The target is dTDP-6-deoxy-3,4-keto-hexulose isomerase from Arenibacter, or possibly one domain of it: MKGAFTIEGSSFVDQRGEIKFFNSFDMSKVVRFYEITPSSTDIIRAWQGHSFEKKWFYCHSGSFVINIVNITDHNSPATEVGPKRFELNADNPFILEVPGGNATGFKASLPHSKLMVFSNFTLEESAKDDIRFPIETWKATW

The starting binder is a nanobody (VHH): QVQLQESGGGLVQAGGSLRLSCAASGSSISNLTAGWYRQAPGKQREFVAISNALVAYYAGSVKGRFTISRDNAKNTVYLQMNSLEPEDTAVYYCNVFRGDVEYWGQGTQVTVSA

Modelled complex:
Amino acid sequence: MKGAFTIEGSSFVDQRGEIKFFNSFDMSKVVRFYEITPSSTDIIRAWQGHSFEKKWFYCHSGSFVINIVNITDHNSPATEVGPKRFELNADNPFILEVPGGNATGFKASLPHSKLMVFSNFTLEESAKDDIRFPIETWKATW
Amino acid sequence: QVQLQESGGGLVQAGGSLRLSCAASGSSISNLTAGWYRQAPGKQREFVAISNALVAYYAGSVKGRFTISRDNAKNTVYLQMNSLEPEDTAVYYCNVFRGDVEYWGQGTQVTVSA
């Protein structure tokens, strides 16, 4: 089972600027993170799947569309199941938690958008759990 | 730290066959997802084949004609291309995914004459 869900962030703004915070984000299992800056809004990255690795996505600049698909059968995935679509925007901060058993795809909706990705797996662990599917495997709205 | 080098391209007549090789150095690719993509002049790079730990997937236009395989002892991924058509003319690229990191080769030209 296990679908993606959101962890709400908040912000505090005064004359000194803005603090965005995510105190409900339990980072105790996070061991790795990286940042993606797509070269344009035409770039789609899909589909990366994991059996066990959990990832958290946070758009800290700009905007992204992220599509999530629950993988029902790695050998013959159900292609009629539509993706669940999330819009991540820096102005309305939240973190998208994606458990294992899902495939993800994303596209920036604004130029110069930046997406942070946290993971509970080291790179070596992640590489052994990586399952890729062609972009046409699931029809999604970007 | 993975470097990829494609080879095996060339000129072939329609109906012919070629086997492309993608030799990896720097690190083992034996457990990694690997794929083949191609780019014809004036067109975007398109998916051809991908092999992950469980299965292989193929673009509809090449299914039944192309086969991705690997030889872990040689740290190499192959693309066997049979029943080639002029529409298969393109630069063929291999890639390998190590988690979230992608490694790409420089490409090898395949030209299929009528």

The site on the target includes a helical stretch (Leu123, Glu124 and Ser126 to Lys128), strand residues (Arg32, Tyr34, Gln48, Lys55 and Asp130 to Phe133) and loop residues (His74, Asn75, Pro134 and Glu136). Residues are numbered sequentially along each chain, not by an antibody scheme. All structures and binding effects here are computed predictions, and none was measured.

Each design is compared with the parent, the best sequence so far. The starting nanobody is the first parent, and it cannot be placed reliably on the target.

Design 1 combines I50D and N52A in CDR2, and the modelled interaction gets weaker. A hydrophobic side chain becomes acidic, and an amide is trimmed to a methyl group. With neither binder reliably placed, contacts cannot explain the loss.

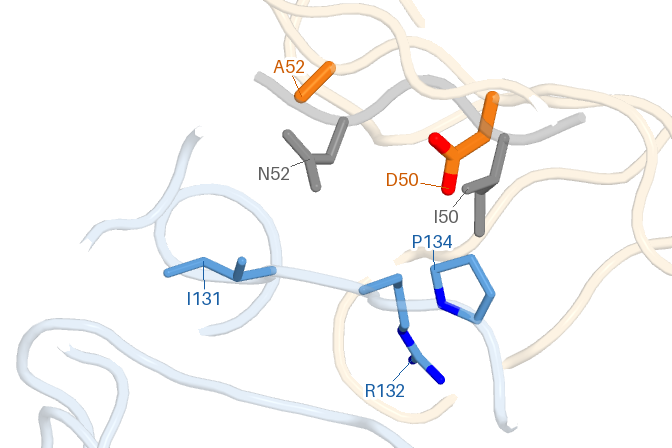
The I50D and N52A mutations with target Ile131, Arg132 and Pro134, showing old side chains in gray, new ones in orange and target residues in blue. Throughout, dashed lines are the polar contacts of just the one model drawn; the text counts only contacts that most of the models share.

Design 2 carries A59Y in CDR2, and predicted affinity stays about the same. Tyrosine offers a large ring and a hydroxyl group, but it finds no lasting contact with the target, which may be why the extra bulk matters little. The mutation is not kept.

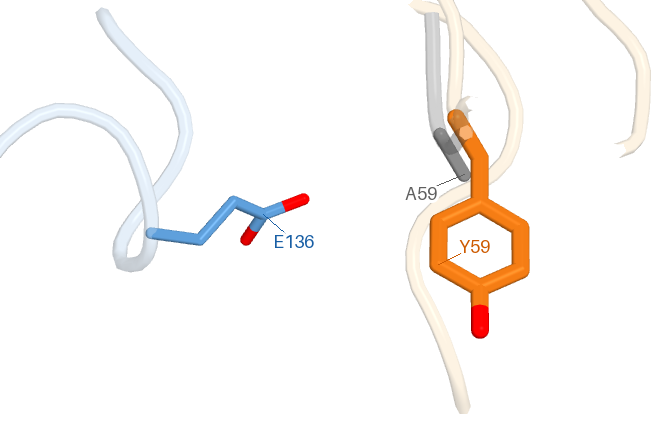
The A59Y mutation with target Glu136.

Design 3, with V55G in CDR2 and F97Y and R98D in CDR3, is disfavored by the calculation. It removes a branched side chain, adds a hydroxyl to a ring and reverses a charge. The binding mode remains uncertain, so these effects cannot be separated.

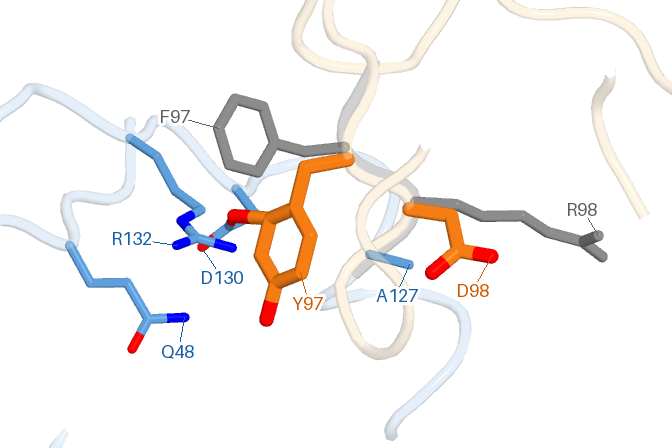
F97Y and R98D with target Gln48, Ala127, Asp130 and Arg132, the old binder overlaid on the new pose.

In design 4, I50R and N52G in CDR2 accompany F97W in CDR3, and predicted affinity falls. Arginine introduces a positive charge, glycine loosens the backbone and tryptophan enlarges the ring. Again there is no dependable placement from which to read a cause.

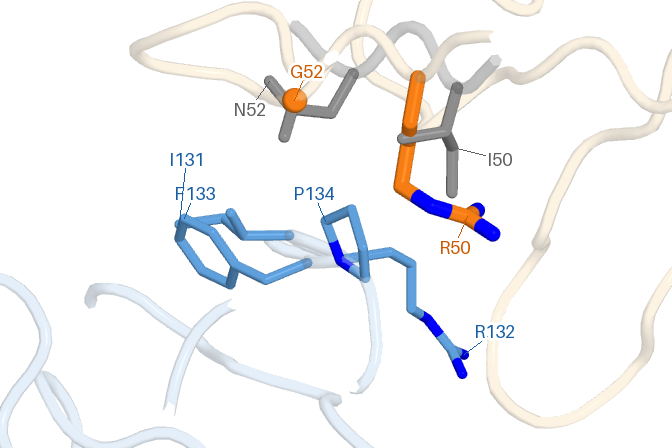
I50R and N52G with target Ile131, Arg132, Phe133 and Pro134.

Design 5 makes the single CDR2 mutation N52V, which weakens the modelled interaction. Valine is close to asparagine in size but has no side-chain hydrogen-bonding groups. The result suggests that the amide is useful, although the uncertain pose reveals no partner for it.

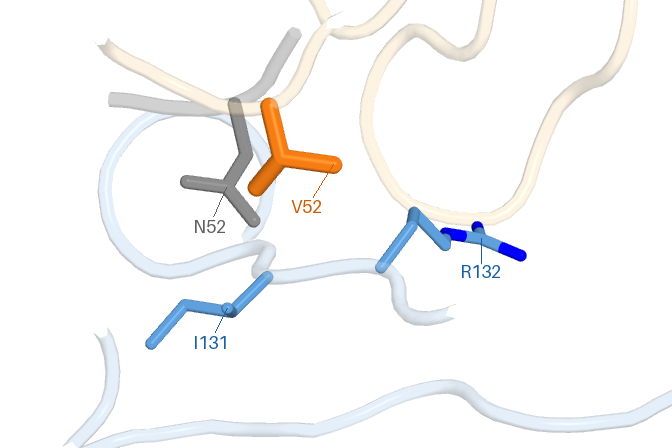
N52V with target Ile131 and Arg132.

Design 6 joins T33E in CDR1 to F97W and D100M in CDR3, and the calculation disfavors it. In effect, a negative charge moves from CDR3 to CDR1, leaving CDR3 more hydrophobic. The binder still has no well-defined position on the target.

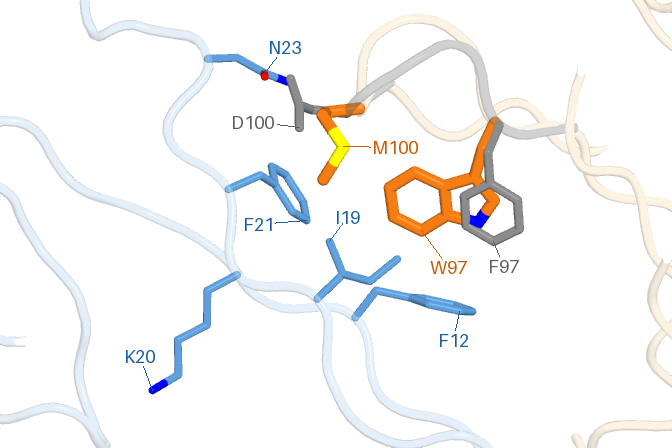
D100M and F97W with target Phe12, Ile19, Lys20, Phe21 and Asn23, the old binder overlaid on the new pose.

With T33L in CDR1 and F97M in CDR3, design 7 has lower predicted affinity. Leucine removes a hydroxyl, and methionine replaces a rigid ring with a flexible chain. The complex is too uncertain to show which matters.

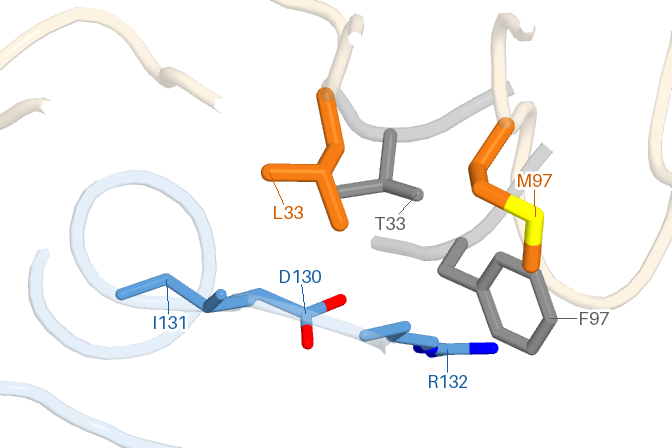
T33L and F97M with target Asp130, Ile131 and Arg132.

Design 8 pairs N52I in CDR2 with F97E in CDR3, and the modelled interaction is weaker. A polar position turns hydrophobic while an aromatic one turns acidic, and no reliable contacts emerge. The starting sequence remains the parent.

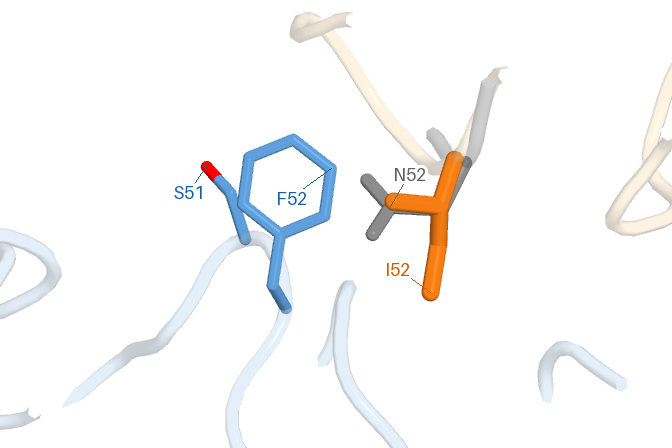
N52I with target Ser51 and Phe52, the old binder overlaid on the new pose.

Design 9 carries D100E in CDR3, and predicted affinity rises. The binder now has a well-defined placement, in which its Glu100 forms salt bridges with target Arg32 and Lys55 and lies against target Tyr34. Glutamate has the same charge as aspartate but is one methylene longer, so the likely benefit is reach: its carboxylate can extend to both basic groups. This design becomes the parent.

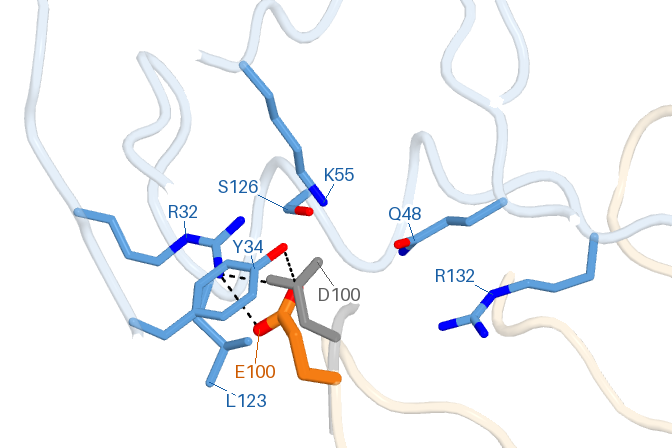
D100E with target Arg32, Tyr34, Gln48, Lys55, Leu123, Ser126 and Arg132.

Design 10 adds F97W in CDR3, with essentially no change in predicted affinity. Both rings rest against target Arg132, whose flat, positive guanidinium group is a natural partner for an aromatic side chain. Elsewhere, binder Thr33 gains a hydrogen bond to target Asp130, and binder Ile50 meets target Pro134. These additions bring no clear advantage, and the parent is retained.

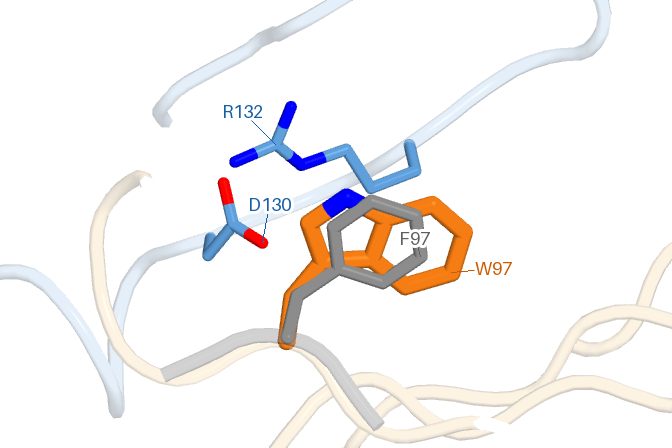
F97W with target Asp130 and Arg132.

Design 11 combines N31D in CDR1 with F97W in CDR3 and is favored by the calculation. Binder Asn31 only grazes target Ala127 and Lys128, whereas Asp31 sits against Lys128 and forms a salt bridge with it. Binder Trp97 again lies on target Arg132, and the hydrogen bond from binder Thr33 to target Asp130 reappears. Because F97W alone makes little difference, the new charge pair is the probable source of the gain. Both mutations pass into the new parent.

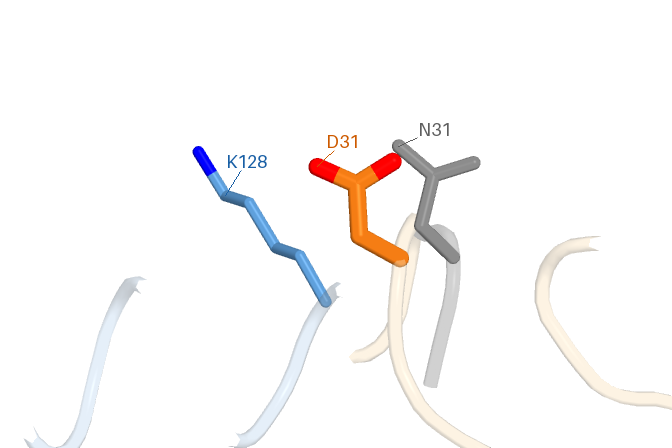
N31D with target Lys128.

Design 12 introduces L54N and V55L in CDR2 and G99P in CDR3, and the modelled interaction gets weaker. Binder Leu54 merely brushes target Ser51, His74 and Ile131, and Asn54 holds no contact. Binder Val55 touches target His74 and Asn75, but Leu55 keeps only His74. Binder Pro99 preserves the glycine's backbone hydrogen bond to target Arg132 and adds contacts with target Leu123, Ser126 and Ala127.

Against those additions, three binder residues lose target contacts: Leu32 with Ala127, Thr33 with Asp130, and Glu100 its hydrogen bond to Tyr34. The rigid proline may shift the neighboring loops, though it is not tested alone.

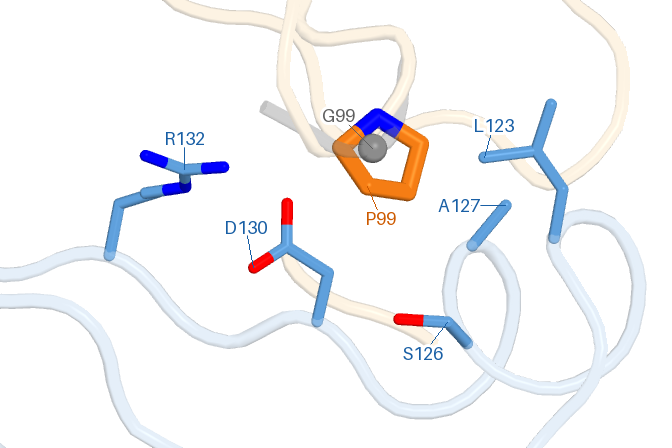
G99P with target Leu123, Ser126, Ala127, Asp130 and Arg132.

In design 13, I50F and L54M in CDR2 lower the predicted affinity. Binder Phe50 keeps the isoleucine's contact with target Arg132 and also reaches target Pro134, while Met54 gives up the leucine's faint contacts. These small differences do not readily explain the decline, and they show that touching more of the target need not help.

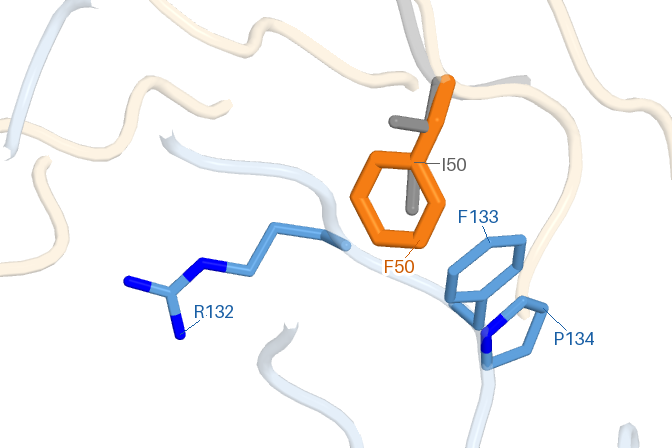
I50F with target Arg132, Phe133 and Pro134.

Design 14 combines I50H and L54I in CDR2 with E100R in CDR3, and predicted affinity falls sharply. The binder can no longer be placed reliably. In the parent, its Ile50 rests on target Arg132 and its Glu100 pairs with target Arg32 and Lys55. Arginine at position 100 would bring a positive charge to those two basic residues, making repulsion a plausible cause, although the CDR2 mutations may contribute.

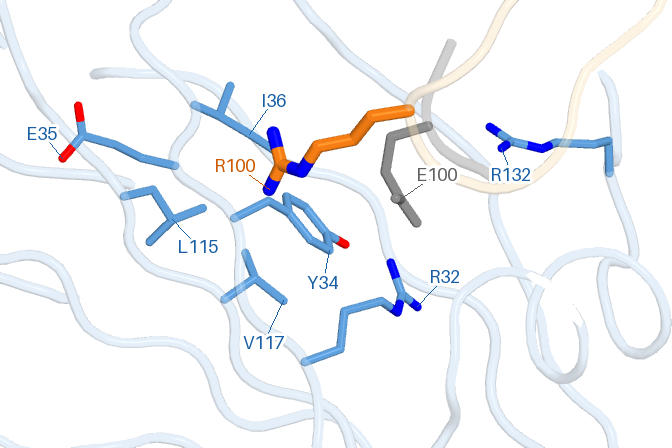
E100R with target Arg32, Tyr34, Glu35, Ile36, Leu115, Val117 and Arg132, the variant overlaid on the parent's pose.

Design 15, with I50L and N52I in CDR2, is strongly disfavored by the calculation. In the parent, binder Ile50 and Asn52 lie against target Arg132 and Ile131, respectively, and with the mutations that defined arrangement disappears. Leucine changes the branching at one position, and isoleucine removes the amide at the other. Together with N52V, this suggests that position 52 needs its polar group even beside a hydrophobic target residue.

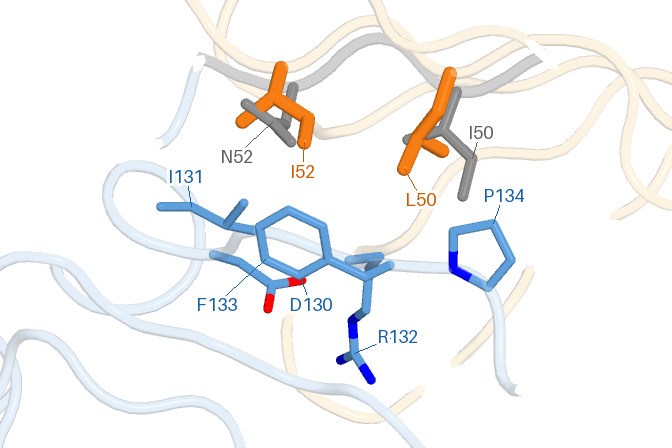
I50L and N52I with target Asp130, Ile131, Arg132, Phe133 and Pro134.

Design 16 makes three CDR2 mutations, L54T, V55N and Y57V, and the modelled interaction gets much stronger. Binder Thr54 remains peripheral, now skimming target His74 and Asn75. Binder Asn55 keeps the valine's contact with target His74, gives up Asn75 and adds a hydrogen bond to the His74 backbone, which a valine side chain cannot make. Binder Tyr57 touches target Pro77 and Pro134, whereas the smaller Val57 fits against Phe133 and Pro134.

The new hydrogen bond and the compact hydrophobic fit may both help, but no mutation is isolated. The gain comes despite the loss of a hydrogen bond between binder Thr33 and target Asp130. All three mutations are carried into the new parent.

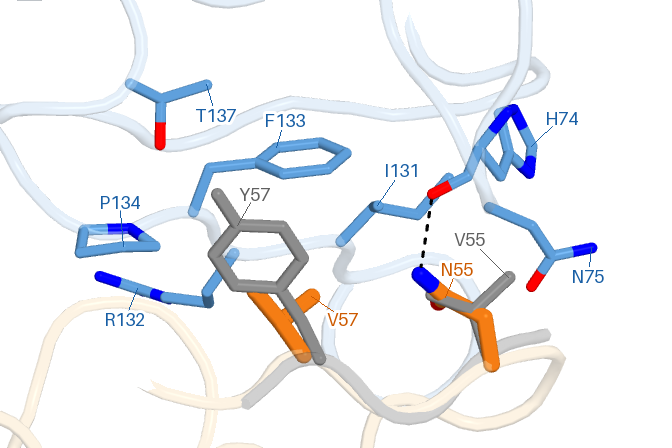
V55N and Y57V with target His74, Asn75, Ile131, Arg132, Phe133, Pro134 and Thr137.

Design 17 pairs N55Y in CDR2 with W97D in CDR3, and predicted affinity drops steeply. The binder loses its reliable placement. Tyrosine removes the amide that bonds to the backbone of target His74, and aspartate removes the ring that covers target Arg132. Either loss could be responsible, and offering the arginine an opposite charge does not rescue the pair.

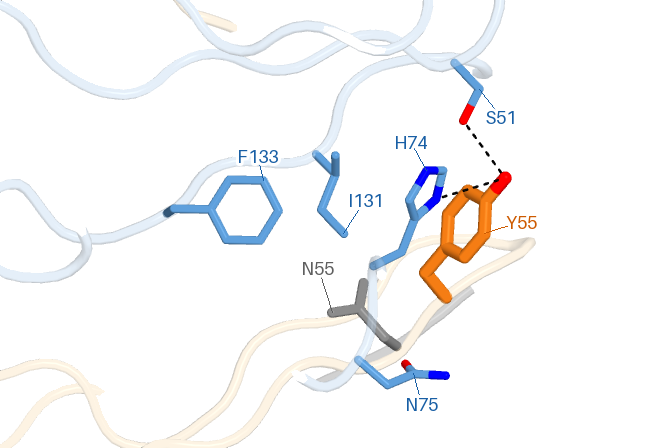
N55Y with target Ser51, His74, Asn75, Ile131 and Phe133.

The best sequence overall is design 16, which carries N31D, L54T, V55N, Y57V, F97W and D100E. Its modelled interface is well defined, and its predicted affinity is far above that of the starting nanobody: QVQLQESGGGLVQAGGSLRLSCAASGSSISDLTAGWYRQAPGKQREFVAISNATNAVYAGSVKGRFTISRDNAKNTVYLQMNSLEPEDTAVYYCNVWRGEVEYWGQGTQVTVSA

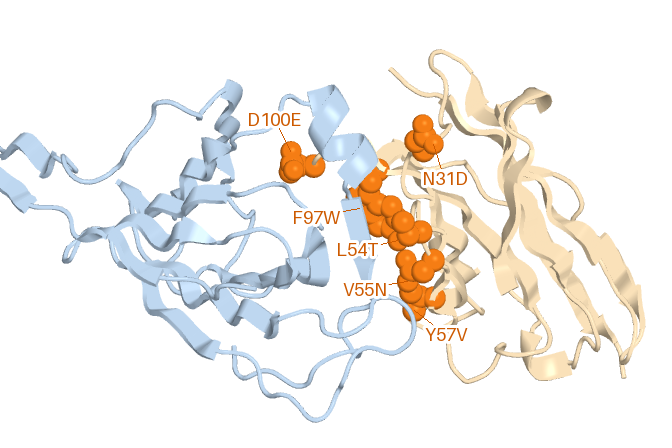
The whole final complex, with the target in pale blue, the binder in pale orange and the side chains that differ from the start as orange spheres.

The predictions favor a binder built around target Arg132. In the final model, binder Thr33, Ile50 and Trp97 surround that residue, the backbone of binder Gly99 hydrogen-bonds to it, and binder Asn52 bonds to its backbone while lying against target Ile131. Thr33 also retains a hydrogen bond to the backbone of target Asp130. Position 97 accepts either phenylalanine or tryptophan.

Around this center, the calculation favors matched charges. The clearest case is glutamate at binder position 100, which reaches target Arg32 and Lys55 and hydrogen-bonds to Tyr34. Binder Arg98 pairs with target Glu124. Aspartate at binder position 31 appears to help through target Lys128, although that salt bridge is not among the final model's main contacts. The favored CDR2 presents an amide at position 55 to target His74 and a compact hydrophobic side chain at position 57 to target Phe133 and Pro134. Binder Phe47, from the framework, also covers Pro134, and binder Leu32 meets target Ala127.

The predictions argue against a positive charge at binder position 100, an acid at 97, proline at 99, a bulky ring at 55, and replacing Ile50 or Asn52. Apart from N52V, those warnings come from combined mutations and are correspondingly less certain.